Client: How does a small protein hold a site where exposed strand backbone and greasy side chains lie among lysines and arginines? My target is a DUF2493 domain-containing protein from Eubacteriales.

Target sequence: MRVAVVGSRQCGDLDFFKIKQNLPEDCTEIVSGGAQGVDTLAKKCAEEYGYRYTEFLPDYATHGRTAPLVRNRLIVDHSDFVLAFWDYKSNGTRSTLAYALEQDKPVKIILL

Starting 63-residue minibinder: LSHLTNEEREAMIAALIDELIAAGDAEVYDGDVSVFITPRSKEAMELILALFGYIFENENDDN

The predicted pose of the binder on its target:
């Protein structure tokens, strides 16, 4: 199962063990956006626990200011499940979650 | 939604989260709220996300 790990750029005391604890048991791959915060912890989680790691970076040359939005949709589309860690403040994470729900993706949300 | 104040939106969000917990669609663990997506909780969560969208418009989000 490919799991998108998404979340806020500011994530307080969150650590990658908490990401591991909330992954579905059949997770084989972590998919993230390469940003600061939750995305960086997702990369560390993949490295520590041996998951495959796929990263989508914003393509500003192609999409301009909408590059982070387009990137976040690619993350969801590439994934079988979305695990979100959201601080109520990130509009990027809010938008990604709204898209995931609209696409009927399985979603688990940890509200920080 | 567009006619509410942010205080009213925040109150609605809090009430929606309380309803999710009462229904068993969310739980509090170690200070965090975990939301389990079901057909019922999906509708509530979509409304929460929409209410935050209006709150963010008033805060000049520049992501």
């Amino acid at each position: 199962m490919r799991v998108a790990v998404v979340g806020s750029r500011q994530c307080g005391d969150l650590d990658f063990f908490k990401i591991k604890q909330n992954l579905p048991e059949d997770c084989t791959e972590i998919v993230s956006g390469g940003a600061q915060g939750v995305d960086t912890l997702a990369k560390k989680c993949a490295e520590e626990y041996g998951y495959r790691y796929t990263e989508f970076l914003p393509d500003y040359a192609t999409h301009g200011r909408t590059a982070p939005l387009v990137r976040n949709r690619l993350i969801v589309d590439h994934s079988d499940f979305v695990l979100a860690f959201w601080d109520y403040k990130s509009n990027g994470t809010r938008s990604t979650l709204a898209y995931a729900l609209e696409q009927d993706k399985p979603v688990k949300i940890i509200l920080l | 939604l567009s006619h509410l104040t942010n205080e009213e939106r925040e109150a609605m969000i809090a009430a929606l989260i309380d309803e999710l917990i009462a229904a068993g669609d969310a739980e509090v663990y170690d200070g965090d709220v975990s939301v389990f997506i079901t057909p019922r909780s999906k509708e509530a969560m979509e409304l929460i996300l929409a209410l935050f969208g209006y709150i963010f418009e008033n805060e000049n989000d520049d992501n």

Consultant: Every structure and binding outcome here is a computed prediction, not a measurement. At the start, the binder's second strand pairs with the target's backbone at I109 and L111, while its second helix covers a largely nonpolar patch that includes target W86, Y88, L97, A98 and L101. Each variant is compared with the current lead, initially this design.

Client: What happens with I37V, M45E and G53E together?

Consultant: That variant is much less likely to bind, by the model, and has no reliable placement. In the current lead, loop residue I37 touches target L101 and V107, while the second helix sets M45 against target L101 and I109, with G53 near target R94. Burying a carboxylate at position 45 is a plausible cost, but the three mutations are not separated here.

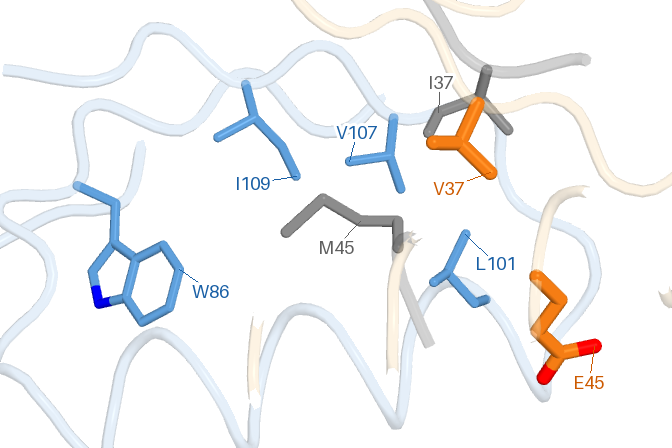
I37V and M45E near target W86, L101, V107 and I109, with old side chains gray, new ones orange and target residues blue. Here and below, any dashes link polar atoms that lie close in one sampled model; only those that persist from model to model count as bonds in the text.

Client: And I17V with M45R?

Consultant: Binding is predicted to weaken greatly, leaving no dependable complex. Binder I17, on the first helix, normally rests on target Y88, so shortening it may contribute. Still, both charges at position 45 accompany large losses, suggesting that target L101 and I109 need a nonpolar neighbor.

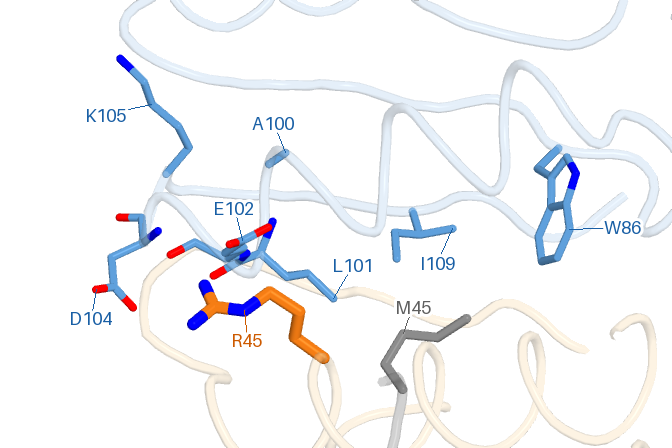
M45R laid onto the earlier pose, near target W86, L101 and I109.

Client: What about L49K alone?

Consultant: The model makes it far less likely to bind. Binder L49, on the second helix, nestles among target W86, R94, L97 and A98. The variant's position is uncertain, but lysine would presumably bring a positive charge into a greasy pocket beside an arginine.

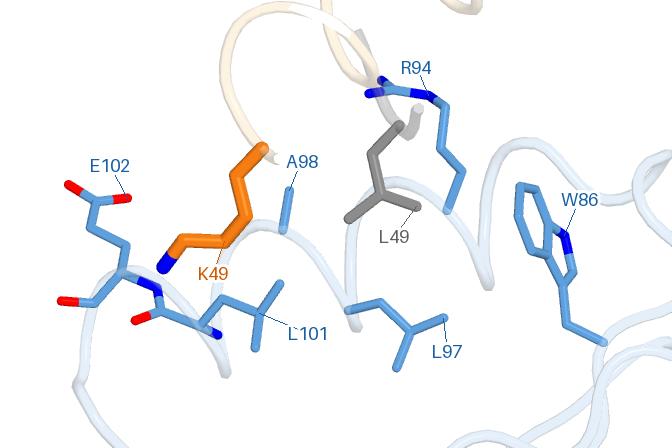
L49K superimposed on the earlier pose, among target W86, R94, L97 and A98.

Client: How does I37V do by itself?

Consultant: It is predicted to strengthen binding and becomes the current lead. Valine keeps the contacts with target L101 and V107 and adds a backbone hydrogen bond to V107, while binder F36 gains contact with target K108. A few contacts elsewhere lapse, including binder V35 with target L111. The smaller side chain may let the backbones approach and extend their pairing. This also points to the glutamates as the trouble in the first variant.

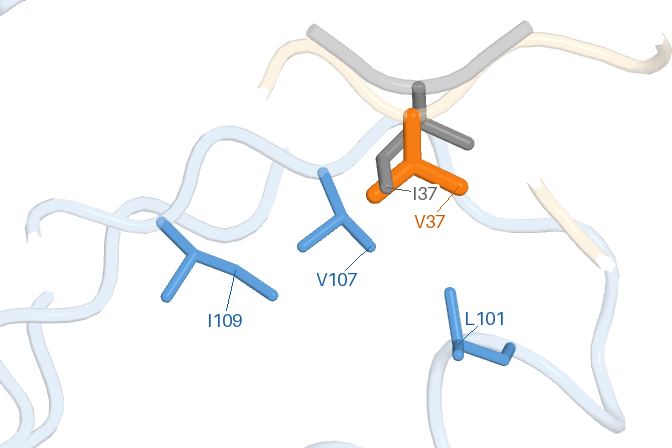
I37V beside target L101, V107 and I109.

Client: Suppose we add V35Y, L49Y and D61N?

Consultant: The model finds this much less likely to bind and cannot settle on a complex. In the current lead, V35 pairs with the backbone of target I109, L49 fills its pocket, and tail residue D61 hydrogen-bonds to the backbone of target G92. Either tyrosine could be too bulky, though no single mutation can be blamed.

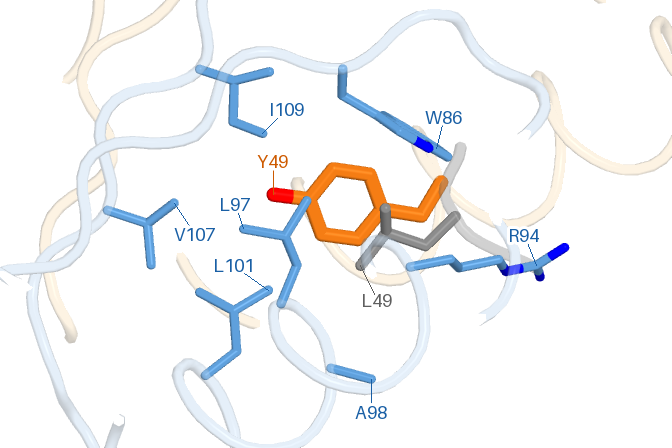
L49Y among target W86, R94, L97, A98 and L101.

Client: And V35I?

Consultant: Predicted binding strengthens, so isoleucine is carried forward. This strand position keeps its backbone bond to target I109, and binder L49 now reaches target L101. Isoleucine retains the branching that suits a strand, and its extra carbon may adjust the nearby packing, but its own contacts do not explain the gain.

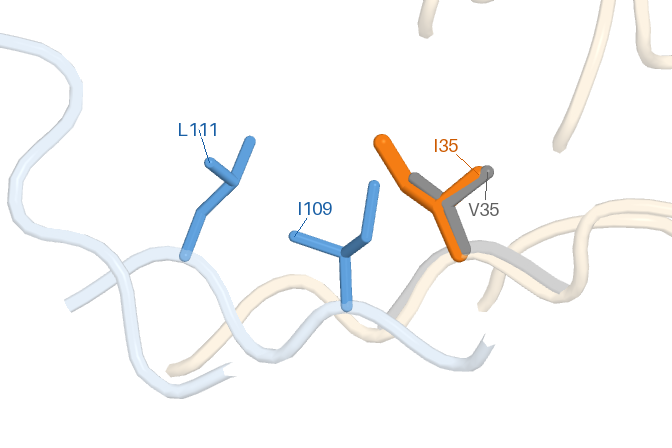
V35I alongside target I109 and L111.

Client: What does G53D do?

Consultant: It is predicted to weaken binding severely, with no trustworthy placement. Binder G53 only grazes target R94, so aspartate might look like a salt-bridge partner. Yet glutamate here also belongs to a poor variant. Perhaps the helix lies too close to the target to accommodate either acidic side chain.

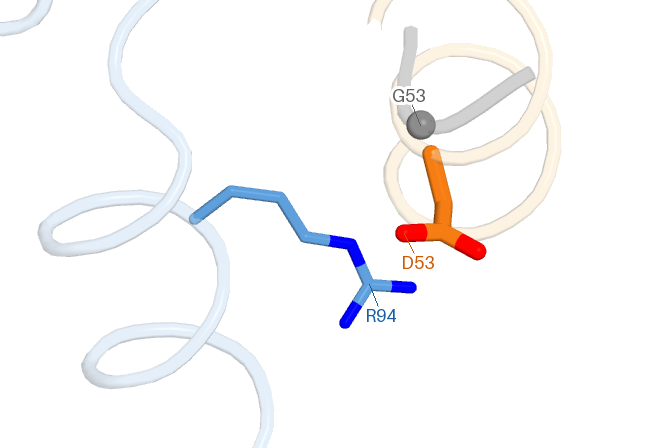
G53D next to target R94.

Client: How about V33L with L49V?

Consultant: That pair is far less likely to bind, by the model. On the strand, L33 preserves valine's backbone bond and contact with target L111. On the helix, V49 still touches target W86 and R94 but loses L97, A98 and L101, and binder M45 also leaves L101. An underfilled pocket is the likelier explanation, although V33L could contribute.

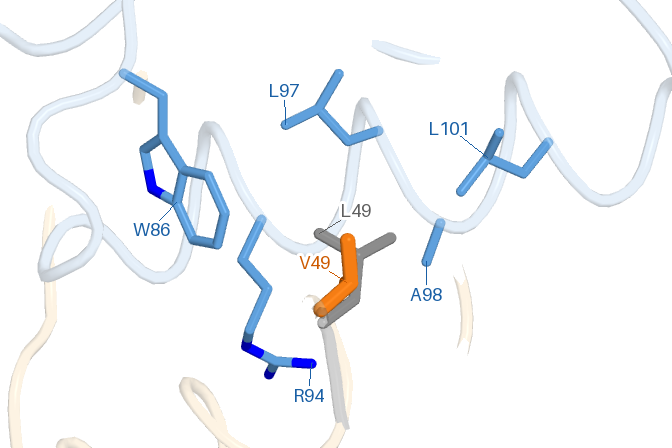
L49V facing target W86, R94, L97, A98 and L101.

Client: What follows from F56L?

Consultant: Binding is predicted to weaken. Binder F56, late in the second helix, lies against target Y88 and K89 and makes a backbone hydrogen bond to N91. Leucine touches K89 and N91 but gives up both Y88 and that bond. The aromatic ring probably supplies reach and a broad face for the target's tyrosine.

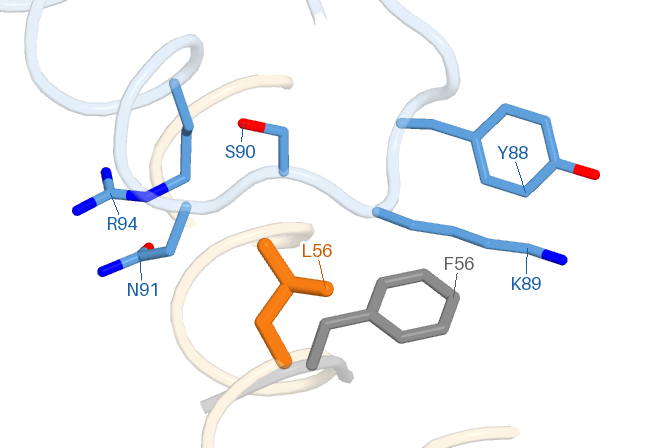
F56L near target Y88, K89 and N91.

Client: And I35N combined with L49K?

Consultant: The model predicts much weaker binding and offers no credible arrangement. L49K already does comparable harm alone, probably by charging the pocket around target W86 and L97. We therefore learn little about asparagine at binder position 35, opposite target I109.

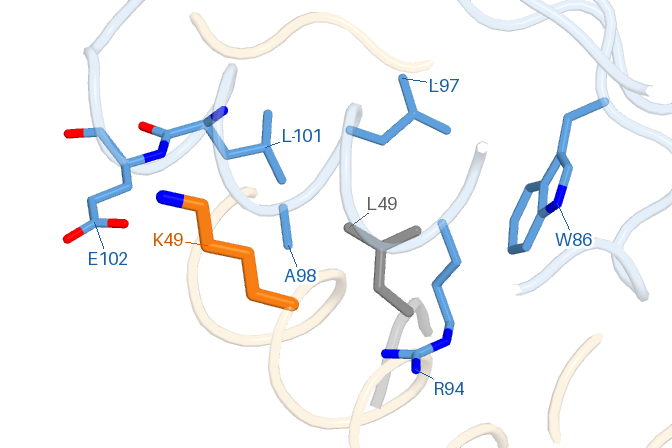
L49K overlaid on the earlier pose, with target W86, R94, L97 and L101.

Client: What about D62V, in the tail?

Consultant: This variant is more likely to bind, by the model, and takes over as the current lead. Valine keeps aspartate's contact with target P68, while its backbone hydrogen bond shifts from target R71 to N72. Binder D61 gains a bond to the backbone of target R9, and binder E59 meets target K89, though L49 loses target L101. A nonpolar group plausibly suits the proline ring better and helps seat the tail.

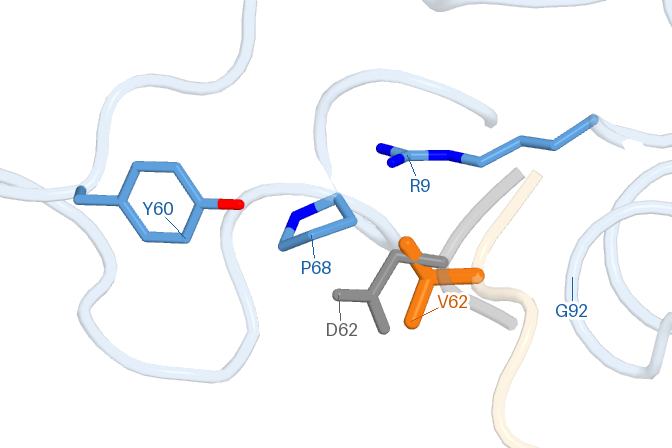
D62V with target R9, Y60, P68 and G92.

Client: How does E59Y fare?

Consultant: It is predicted to weaken binding sharply. Like glutamate, tyrosine in this loop touches target K89 and makes a backbone bond to N91, so its own contacts do not explain the drop. Elsewhere, binder L49 loses target R94, F56 its bond to target N91, and V62 its contact with target P68. New contacts appear, including some from the first helix, suggesting an unfavorable shift of the whole binder.

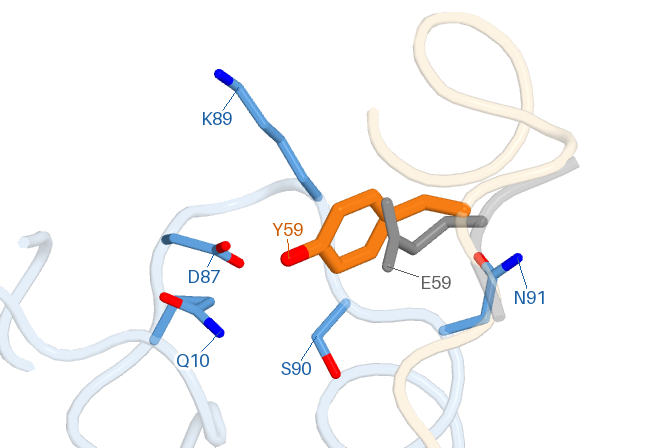
E59Y close to target K89, S90 and N91.

Client: And F56Q?

Consultant: By the model, it is much less likely to bind. Glutamine hydrogen-bonds to target R94 and the backbone of K89, but abandons Y88 and the bond to N91. Binder E59 also loses target K89 and N91, and D61 its bond to the backbone of target R9. New polar bonds apparently cannot replace a ring that both covers Y88 and helps position the tail.

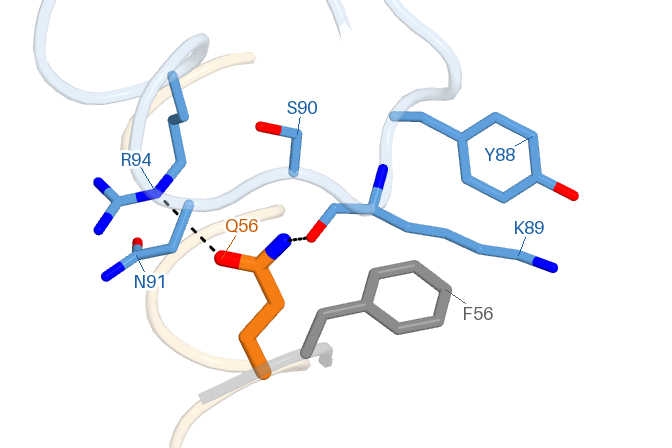
F56Q amid target Y88, K89, N91 and R94.

Client: What does E46L change?

Consultant: Predicted binding is essentially unchanged, and the current lead stays. Binder E46, on the second helix, only brushes target L101, whereas leucine rests against both A98 and L101. The chemistry looks suitable, but added contact need not bring added benefit.

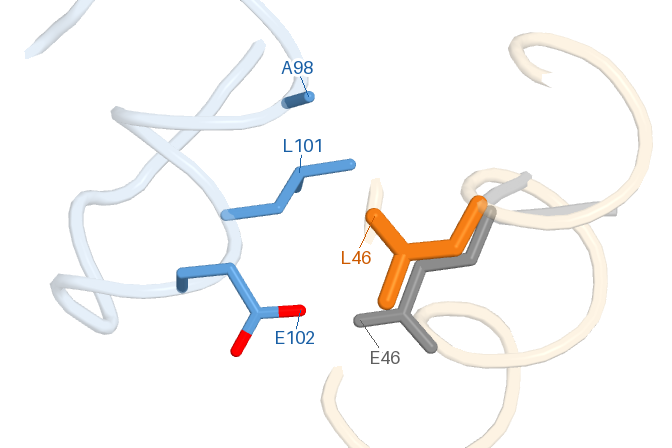
E46L opposite target A98, L101 and E102.

Client: What about D32R together with F56Y?

Consultant: The pair is predicted to strengthen binding, and both are kept. On the strand, position 32 trades a salt bridge with target K18 for one with target D13, retains I110 and adds L112. Binder D30 takes over the bridge to K18. Y56 preserves phenylalanine's contacts with target Y88, K89 and N91, consistent with an aromatic preference. Neither mutation can be credited alone.

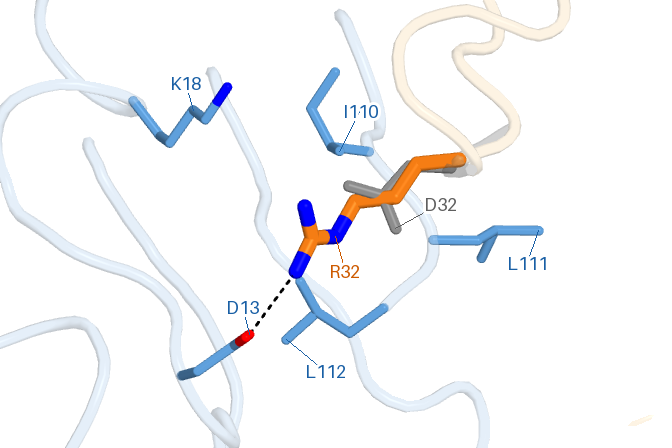
D32R among target D13, K18, I110 and L112.

Client: And S34E, F36N and E46L?

Consultant: This variant is more likely to bind, by the model, and becomes the current lead. Binder S34 scarcely reaches the target strand, whereas glutamate lies against target I110 and forms salt bridges with K18 and K108, as binder D30 releases K18. N36 keeps phenylalanine's contact with target K108, and L46 again covers target A98 and L101. Since E46L is neutral alone in an earlier design, pairing the lysines is an attractive explanation, though S34E is not isolated.

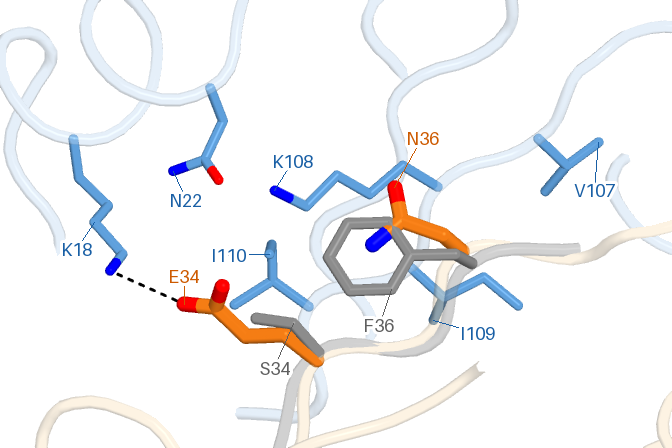
S34E and F36N beside target K18, K108 and I110.

Client: What happens with R32K?

Consultant: It is about as likely to bind, by the model, so arginine stays. In the current lead, R32 touches target I110 and L112 and no longer bridges to D13. Lysine keeps only L112, and binder E34 loses its bridge to target K108. Either long, basic side chain seems acceptable, and that particular bridge appears dispensable.

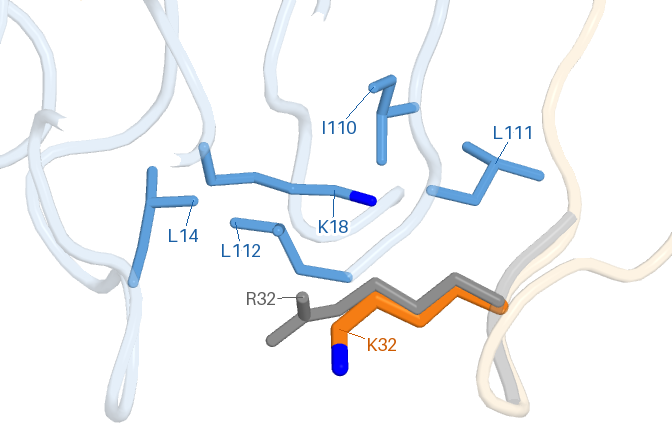
R32K near target K18, I110 and L112.

Client: Which design comes out best overall?

Consultant: The one carrying D32R, S34E, V35I, F36N, I37V, E46L, F56Y and D62V. It is predicted to be far more likely to bind than the start, and its interface is modelled with confidence.

Final sequence: LSHLTNEEREAMIAALIDELIAAGDAEVYDGRVEINVTPRSKEAMLLILALFGYIYENENDVN

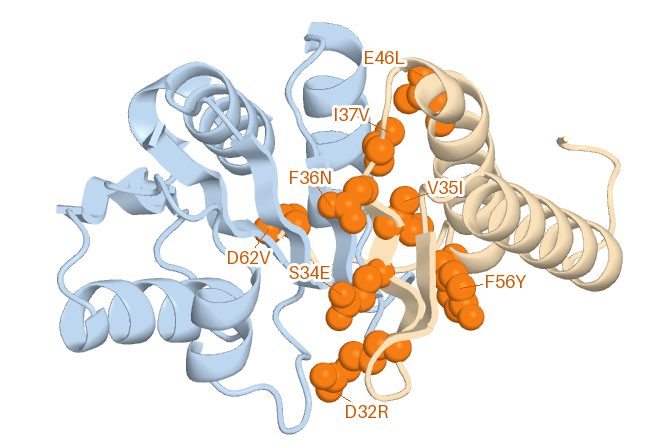
The final complex, with the target pale blue, the binder pale orange and side chains that differ from the start as orange spheres.

Client: So what does this target want from a binder?

Consultant: The predictions favor backbone pairing from binder positions 33, 35 and 37 to target L111, I109 and V107, using branched nonpolar residues, particularly isoleucine at 35 and valine at 37. Alongside, a long basic residue fits at 32, and glutamate at 34 complements the target's lysines.

On the helix, they favor nonpolar M45 and L49 over the patch from target W86 to L101, with an aromatic ring at 56 against target Y88. Binder F52 and K42, never varied, add aromatic packing and a salt bridge to target D104. In the tail, they favor keeping E59 and placing valine at 62 against target P68, while binder D61 and N63 supply hydrogen bonds.

They argue against charge at 45 or 49, a smaller or much bulkier residue at 49, acids at 53, losing the ring at 56 and tyrosine at 59, although the warnings about 45 and about size at 49 rest on combined mutations.